The site on this target, an intracellular proteinase inhibitor BsuPI domain-containing protein from a Gemmatimonadota bacterium, posed a mixed chemical problem. Its strands and loops presented greasy side chains alongside positive charges, amides and exposed backbone. A binder had to cover the nonpolar surface without depriving nearby polar groups of their hydrogen-bond partners.

Target sequence: MLVFGALLAISTFVACQESISGLDNRVDGITYRVTSFRIAKSFPAQLGITVEIQNESTTSQSVTFPDGCVVLMRAYDGGTKPVWDMGRTVACTEALVQVSLAPRESAEFHTGLVSAAAILGDSLPNGEYRITAYLRPGQMVELDAGKADLAVP

The starting design was a 68-residue minibinder: NDEVFGIPREEFLRQLYQNFLDYVKKFPKEKREKLIKIYEKYLKEIRENPEEMEEIQEKQVEELYKAL

Computed backbone of the complex, before any changes:
């Protein structure tokens, strides 16, 4: 919340909340971009996301991720909290992943395939969900990948 | 073409198959075995005819739904 004038009259300390960006976001001279959101025809359908990271600066940079799950996926049903989060379901290699990028250089990362059945589990209804990709390069970066109709027979 | 959705084709097929196997665990044994046989028949066809993968996958999905 903003305060008019010199001092905060209604100062609420709103911690910076990471929000879902559109298809891309720039953080510290690195652009994070969803380059592919695909739904494989299978039984049931399976989803995959590809994210490109690109060094926008004129100097070499490194990006460090906390573990082997460089890019992960979430699903939303229209609320502000995810109803499903890949990071809570997978085991990640417990080693830092450092990506070095020359000026303008990019790298791609993939979520792998996630089944609609895994997302819906036992409790979520068939329907349309908003799907996001997220990365953790020292902070949360979450990108809107698109919508998917998820169904399980 | 040795990549699908930006990953090697065999890894893509492996992930699809593993997720299918996990899904069919919820069915009784007789139905589960029937669905697996159908899936594997088409998986073999995909490996033998990779350029027709999407067409074969459509047939695979159709037959699996009919067997449900």

All structures here were predicted, and every verdict on binding came from calculations on those models, not from measurement. Each candidate was made from, and compared with, the working design, meaning the best one up to that point.

## Candidate 1: F5G

Phe5, in the binder's opening loop, lay against the target's Arg38, Ile39 and Ala40. F5G removed its side chain. The swap was favored by the calculation and entered the working design. Gly5 formed a backbone hydrogen bond to target Thr50, while binder Val4 took up contact with Arg38. Losing the rigid ring probably let the loop settle against the target's strand.

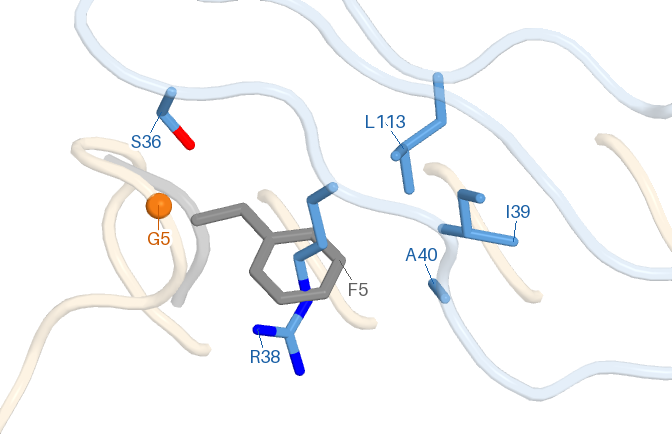
F5G beside target Arg38, Ile39 and Ala40, with the old side chain gray, the new residue orange and the target's residues blue. Here and below, any dashes link polar atoms that lie close in one sampled model; the description keeps to bonds found in a majority of the models.

## Candidate 2: V61Q

V61Q put a longer, polar side chain in the binder's third helix, where Val61 touched target Ser42. This candidate ranked lower and was dropped. Gln61 reached both Lys41 and Ser42 of the target and hydrogen-bonded to the Ser42 backbone. The added bond may not have repaid the cost of taking a flexible amide out of water.

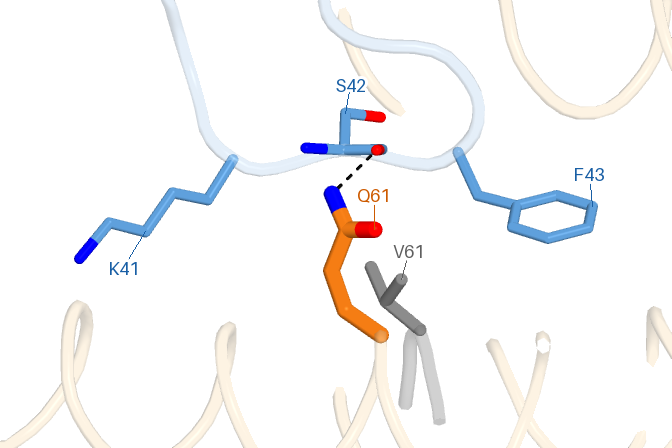
V61Q with target Lys41, Ser42 and Phe43.

## Candidate 3: N19M/L64V

Asn19, in the binder's first helix, hydrogen-bonded to target Gln46 and the backbone of target Leu113. Leu64, in the third helix, rested on target Phe43. With N19M/L64V, predicted affinity decreased sharply, and the pair was discarded. The model could not place this binder reliably, so its contacts were unknown. Methionine cannot reproduce an amide's hydrogen bonding, and valine has less reach than leucine, but neither swap could be blamed individually.

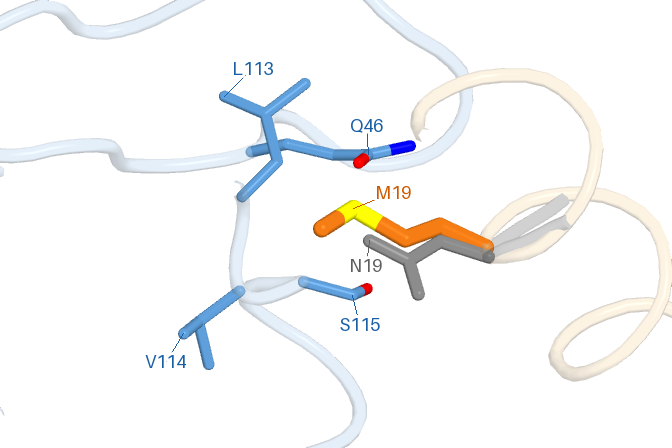
N19M, with the variant laid onto the earlier design's pose, near target Gln46 and Leu113.

## Candidate 4: Q57T

Gln57, in the loop before the binder's third helix, only grazed target Lys41. The Q57T candidate came out ahead in the prediction and became the working design. Thr57 was just as marginal a contact, but its surroundings changed. Binder Glu55 gained a salt bridge to target Arg38 and a hydrogen bond to the Lys41 backbone, and binder Tyr39 bonded to target Ser42, although binder Glu58 lost its salt bridge to Lys41. The short, branched threonine probably acted by shaping the loop.

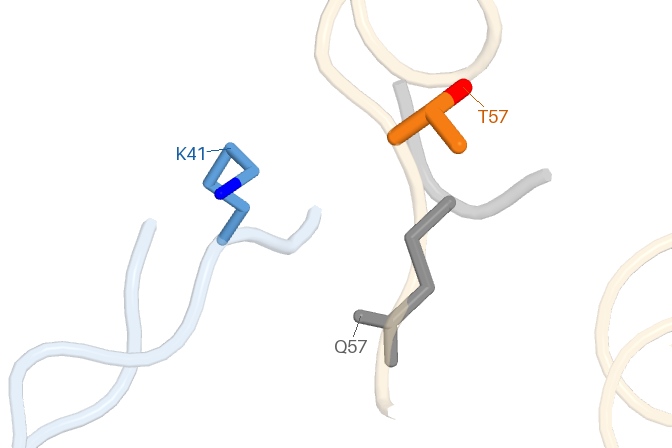
Q57T next to target Lys41.

## Candidate 5: G5M

G5M restored a side chain at binder position 5, where glycine offered its backbone hydrogen bond to target Thr50. The ranking was essentially unchanged, and glycine stayed. Met5 preserved the bond and lay against target Arg38, Gly48 and Leu113, while binder Val4 lost touch with Arg38. A flexible chain apparently fitted here, though its contacts brought no net gain.

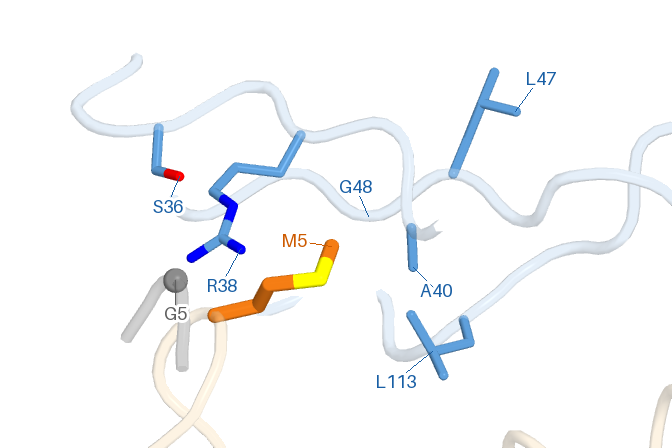
G5M among target Arg38, Gly48 and Leu113.

## Candidate 6: L68A

Leu68, the binder's last residue, leaned on target Phe43, and L68A cut it back to a methyl group. Predicted affinity increased, so the swap was carried forward. Ala68 still touched Phe43, and the binder's Val24 and Phe27 now reached that ring too, while Val61 left target Ser42. Trimming the terminal residue seemed to let other nonpolar groups close around the phenylalanine.

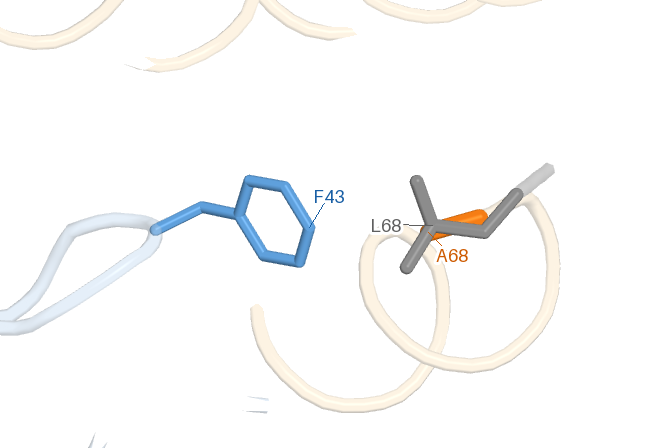
L68A beside target Phe43.

## Candidate 7: G5M/I7M

G5M/I7M altered the binder's opening loop, where Gly5 bonded to target Thr50 and Ile7 lay against target His110. The calculation favored the pair, and both joined the working design. Met5 kept the backbone bond and spread across target Arg38, Gly48, His110 and Gly112, while Met7 stayed on His110. Elsewhere, binder Glu55 gained contact with target Ala40, and binder Ile56 with target Ser42.

Unbranched side chains may have followed this strand surface well. The earlier neutral result for G5M hinted that Met7 mattered, but I7M was never tried alone and the background had since changed.

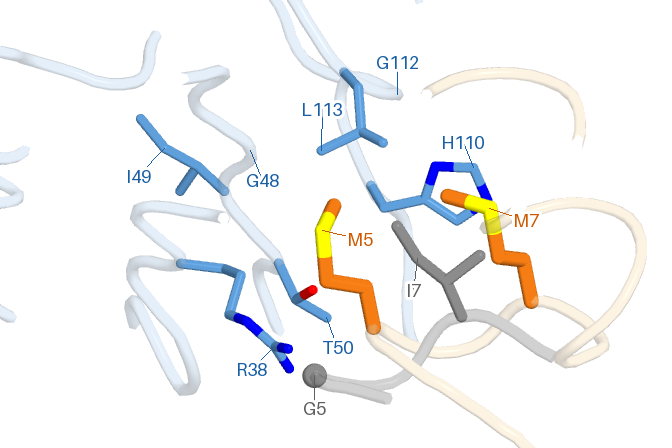
G5M/I7M with target Arg38, Gly48, Thr50, His110 and Gly112.

## Candidate 8: T57A

T57A stripped the hydroxyl and methyl branches from binder Thr57, which made only glancing contact with target Lys41. The candidate came out behind in the prediction, and threonine was retained. Ala57 also just brushed Lys41, but binder Glu55 lost its salt bridge to target Arg38 and its contact with target Ala40. This supported the inference that threonine helped position a neighbor.

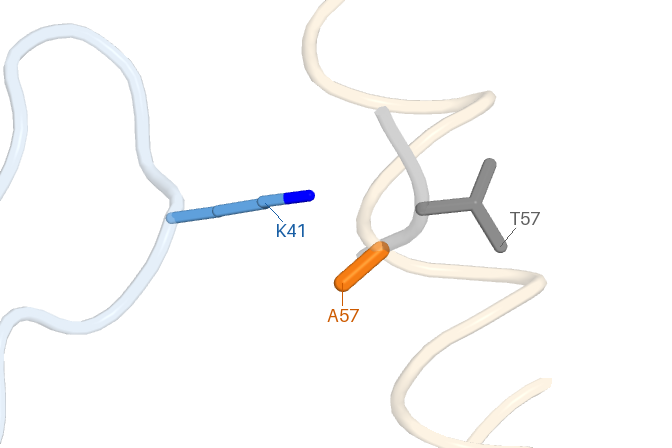
T57A near target Lys41, with the old binder laid onto the new pose.

## Candidate 9: L16K/E55P

Leu16, in the binder's first helix, nestled against target Gln46 and Leu113 and made a backbone hydrogen bond to Gln46. The binder's loop residue Glu55 formed salt bridges with target Arg38 and Lys41, bonded to the Lys41 backbone and touched Ala40. L16K/E55P ranked far lower and was set aside.

Lys16 kept contact with Leu113 and bonded to the Lys41 backbone but lost Gln46, and Pro55 had no persistent partner. Adding a positive charge while removing a negative one probably suited this basic patch poorly, though the two effects were not separated.

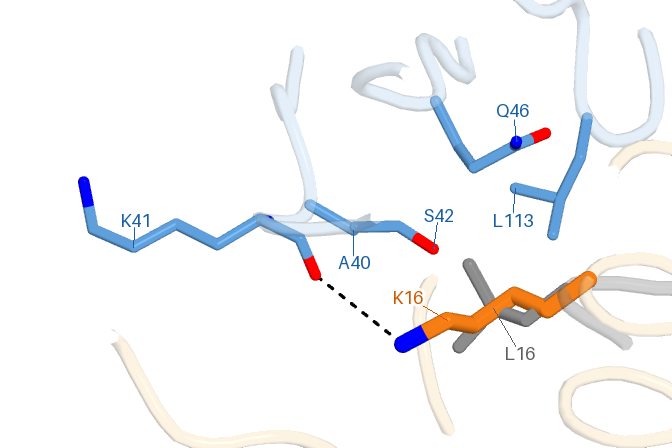
L16K with target Lys41, Gln46 and Leu113.

## Candidate 10: M5L/L16V

M5L/L16V changed binder Met5, which spanned target Arg38, Gly48, His110 and Gly112 and bonded to Thr50, together with binder Leu16, which met target Gln46 and Leu113. The pair was disfavored by the calculation and not kept. Leu5 moved onto target Gly48, Ile49 and Leu113 without the Thr50 bond. Val16 held Gln46 but no longer reached Leu113. Both swaps preserved nonpolar character, so shape was the likelier problem at one position or both.

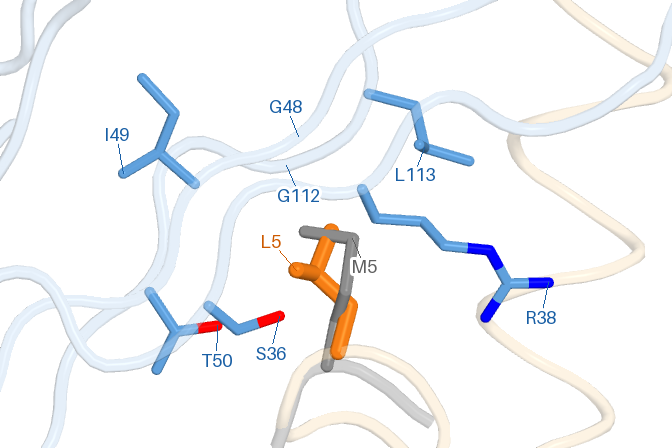
M5L among target Gly48, Ile49, Thr50 and Leu113.

## Candidate 11: T57F

T57F placed an aromatic ring where binder Thr57 skimmed target Lys41. Predicted affinity decreased, leaving the working design as it was. Phe57 contacted the target's Phe13, Lys41 and Ser42, but the binder shifted, and its Met5 lost target Gly48, Gly112 and the Thr50 bond. Accommodating the ring appeared to cost a good fit elsewhere.

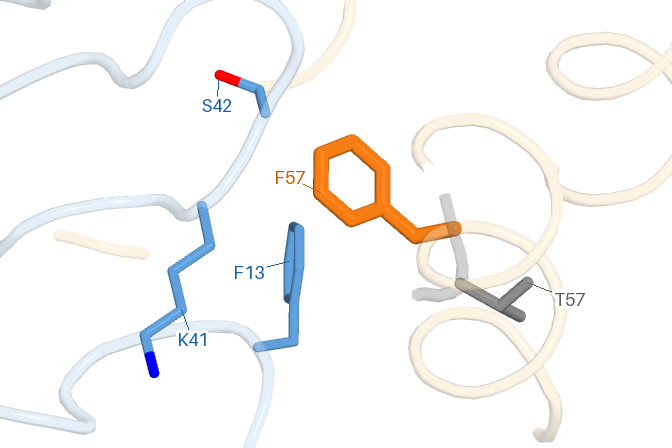
T57F with target Phe13, Lys41 and Ser42, the old binder laid onto the new pose.

## Candidate 12: M7F/E55Y

Binder Met7 rested on target His110, and binder Glu55 paired with the charges of target Arg38 and Lys41. M7F/E55Y made both aromatic. The candidate came out far behind in the prediction and was rejected. Phe7 touched target His110, Gly112 and Leu113, but Tyr55 retained only target Ala40, and binder Met5 lost its bond to target Thr50. The missing salt bridges were a plausible cause, though crowding of the opening loop could also have contributed.

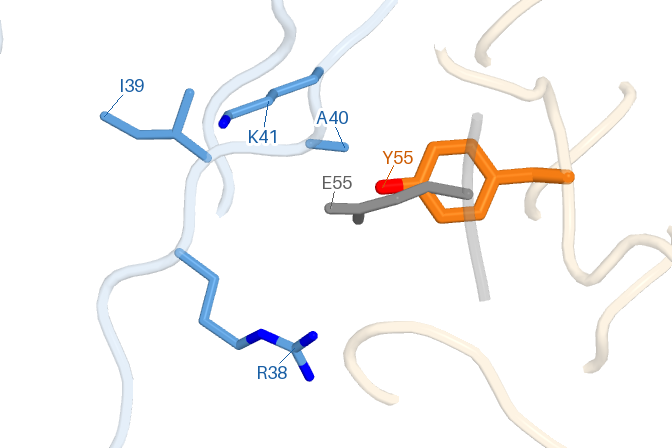
E55Y beside target Arg38, Ala40 and Lys41.

## Candidate 13: L16Y

L16Y enlarged the binder residue lying against target Gln46 and Leu113. The calculation strongly disfavored it, and leucine remained. Tyr16 kept both partners and added contact with target Ser42 and a hydrogen bond to the target's Lys41 backbone. However, binder Met5 lost its bond to target Thr50, and binder Val24 left target Phe43. The ring was probably too bulky to fit without disturbing the rest of the interface.

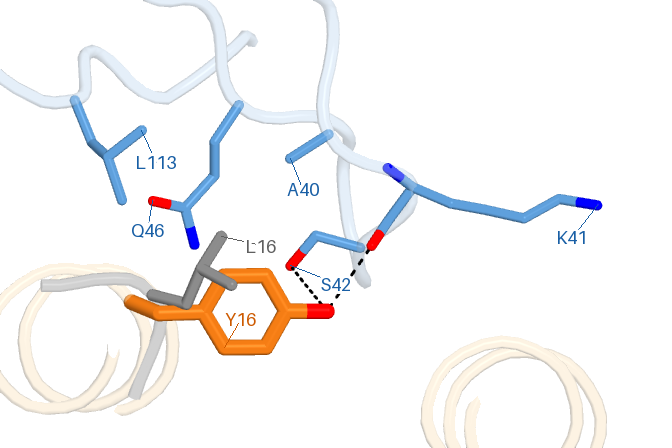
L16Y with target Lys41, Ser42, Gln46 and Leu113.

## Candidate 14: L64F

Binder Leu64 was part of the nonpolar cluster around target Phe43, and L64F offered that ring an aromatic partner. The candidate ranked much lower and was abandoned. Phe64 still met Phe43, but binder Val24 no longer did, and the binder's Glu55 and Glu58 lost contact with target Ala40 and Lys41, respectively. Crowding was a possible explanation, although these modest changes did not fully account for so large a drop.

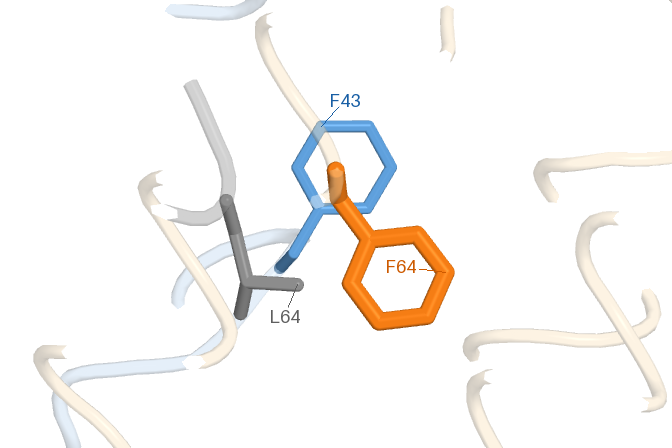
L64F against target Phe43.

## Candidate 15: L16I/I56V

L16I/I56V moved the branch point of binder Leu16, the partner of target Gln46 and Leu113, and shortened the binder's loop residue Ile56, which touched target Lys41 and Ser42. Predicted affinity fell, and neither swap was adopted. Ile16 kept leucine's contacts and added Ser42, whereas Val56 had no lasting contact. Binder Met5 also lost its bond to target Thr50. Either the changed branching or the missing methyl group could have loosened the fit.

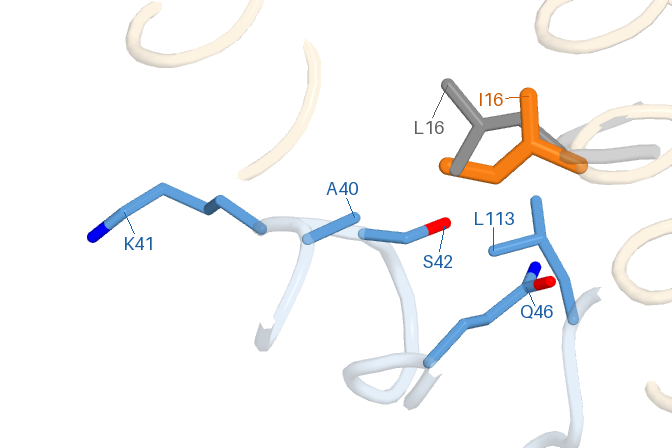
L16I near target Ser42, Gln46 and Leu113, with the old binder laid onto the new pose.

## Candidate 16: L16S

L16S put a small polar residue where binder Leu16 met target Gln46 and Leu113. It came out behind the working design in the prediction and was not retained. Ser16 hydrogen-bonded to target Ser42 and still touched Gln46, but lost Leu113 and the backbone bond to Gln46. Taken with the tyrosine result, this suggested that the position needed a medium-sized nonpolar group more than an added hydrogen bond.

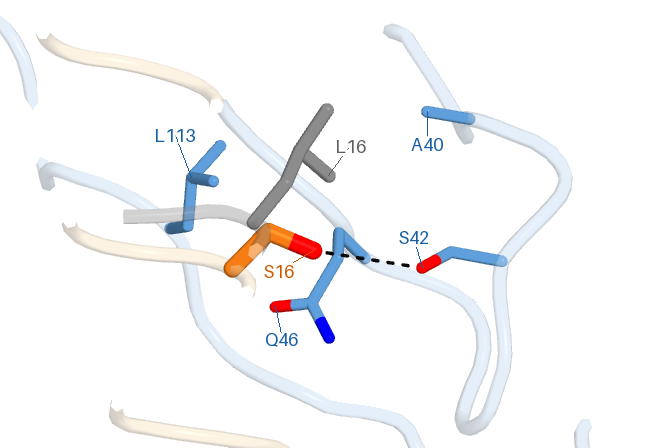
L16S with target Ser42, Gln46 and Leu113.

## Candidate 17: F20D

Phe20, in the binder's first helix, lay against target Phe43. F20D exchanged its ring for a carboxylate. Predicted affinity decreased steeply, and the swap was discarded. Asp20 hydrogen-bonded to target Ser42 and Gln46 but gave up Phe43, and binder Glu54 lost its salt bridge to target Arg38. A charge beside the nonpolar cluster was probably costly to bury and a poor substitute for the ring.

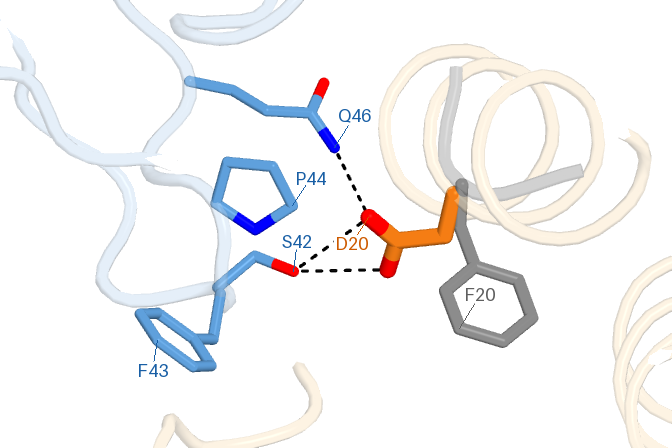
F20D among target Ser42, Phe43 and Gln46.

## What the target wanted from a binder

The best design overall was candidate 7, which carried F5M/Q57T/L68A together with I7M relative to the start. It ranked far higher than the starting design, and its interface was predicted with confidence.

Final sequence: NDEVMGMPREEFLRQLYQNFLDYVKKFPKEKREKLIKIYEKYLKEIRENPEEMEEITEKQVEELYKAA

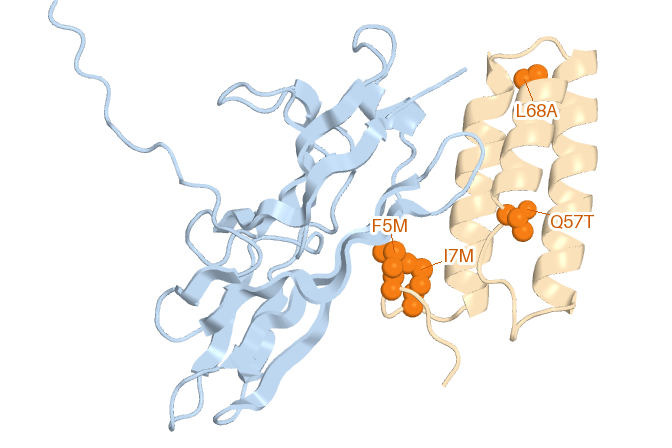
The whole final complex, with the target pale blue, the binder pale orange and the side chains that differ from the start as orange spheres.

The predictions favored a close nonpolar enclosure for target Phe43, built from binder Phe20, Tyr23, Val24, Phe27, Leu64, Tyr65 and Ala68. Size mattered within it: an aromatic ring was preferred to aspartate at position 20, leucine to phenylalanine at 64, and alanine to leucine at 68.

At target Gln46 and Leu113, the predictions favored leucine at binder position 16 over both a larger and a smaller polar replacement. The amides of binder Gln15 and Asn19 supplied hydrogen bonds there, although neither was tested alone. Along the target's strands, flexible methionines at binder positions 5 and 7 were favored as a pair, with the backbone of residue 5 bonded to target Thr50.

The basic patch of target Arg38 and Lys41 was met by binder Glu54 and Glu55, with Ile56 alongside and a small, branched threonine preferred at 57. Both candidates lacking Glu55 ranked far lower, though each carried a second swap.

The predictions argued against added aromatic bulk at binder positions 16, 57 and 64, against charge at 20, and against trading well-fitted nonpolar side chains for extra hydrogen bonds. A new local contact often came with a lower rank when contacts elsewhere were lost.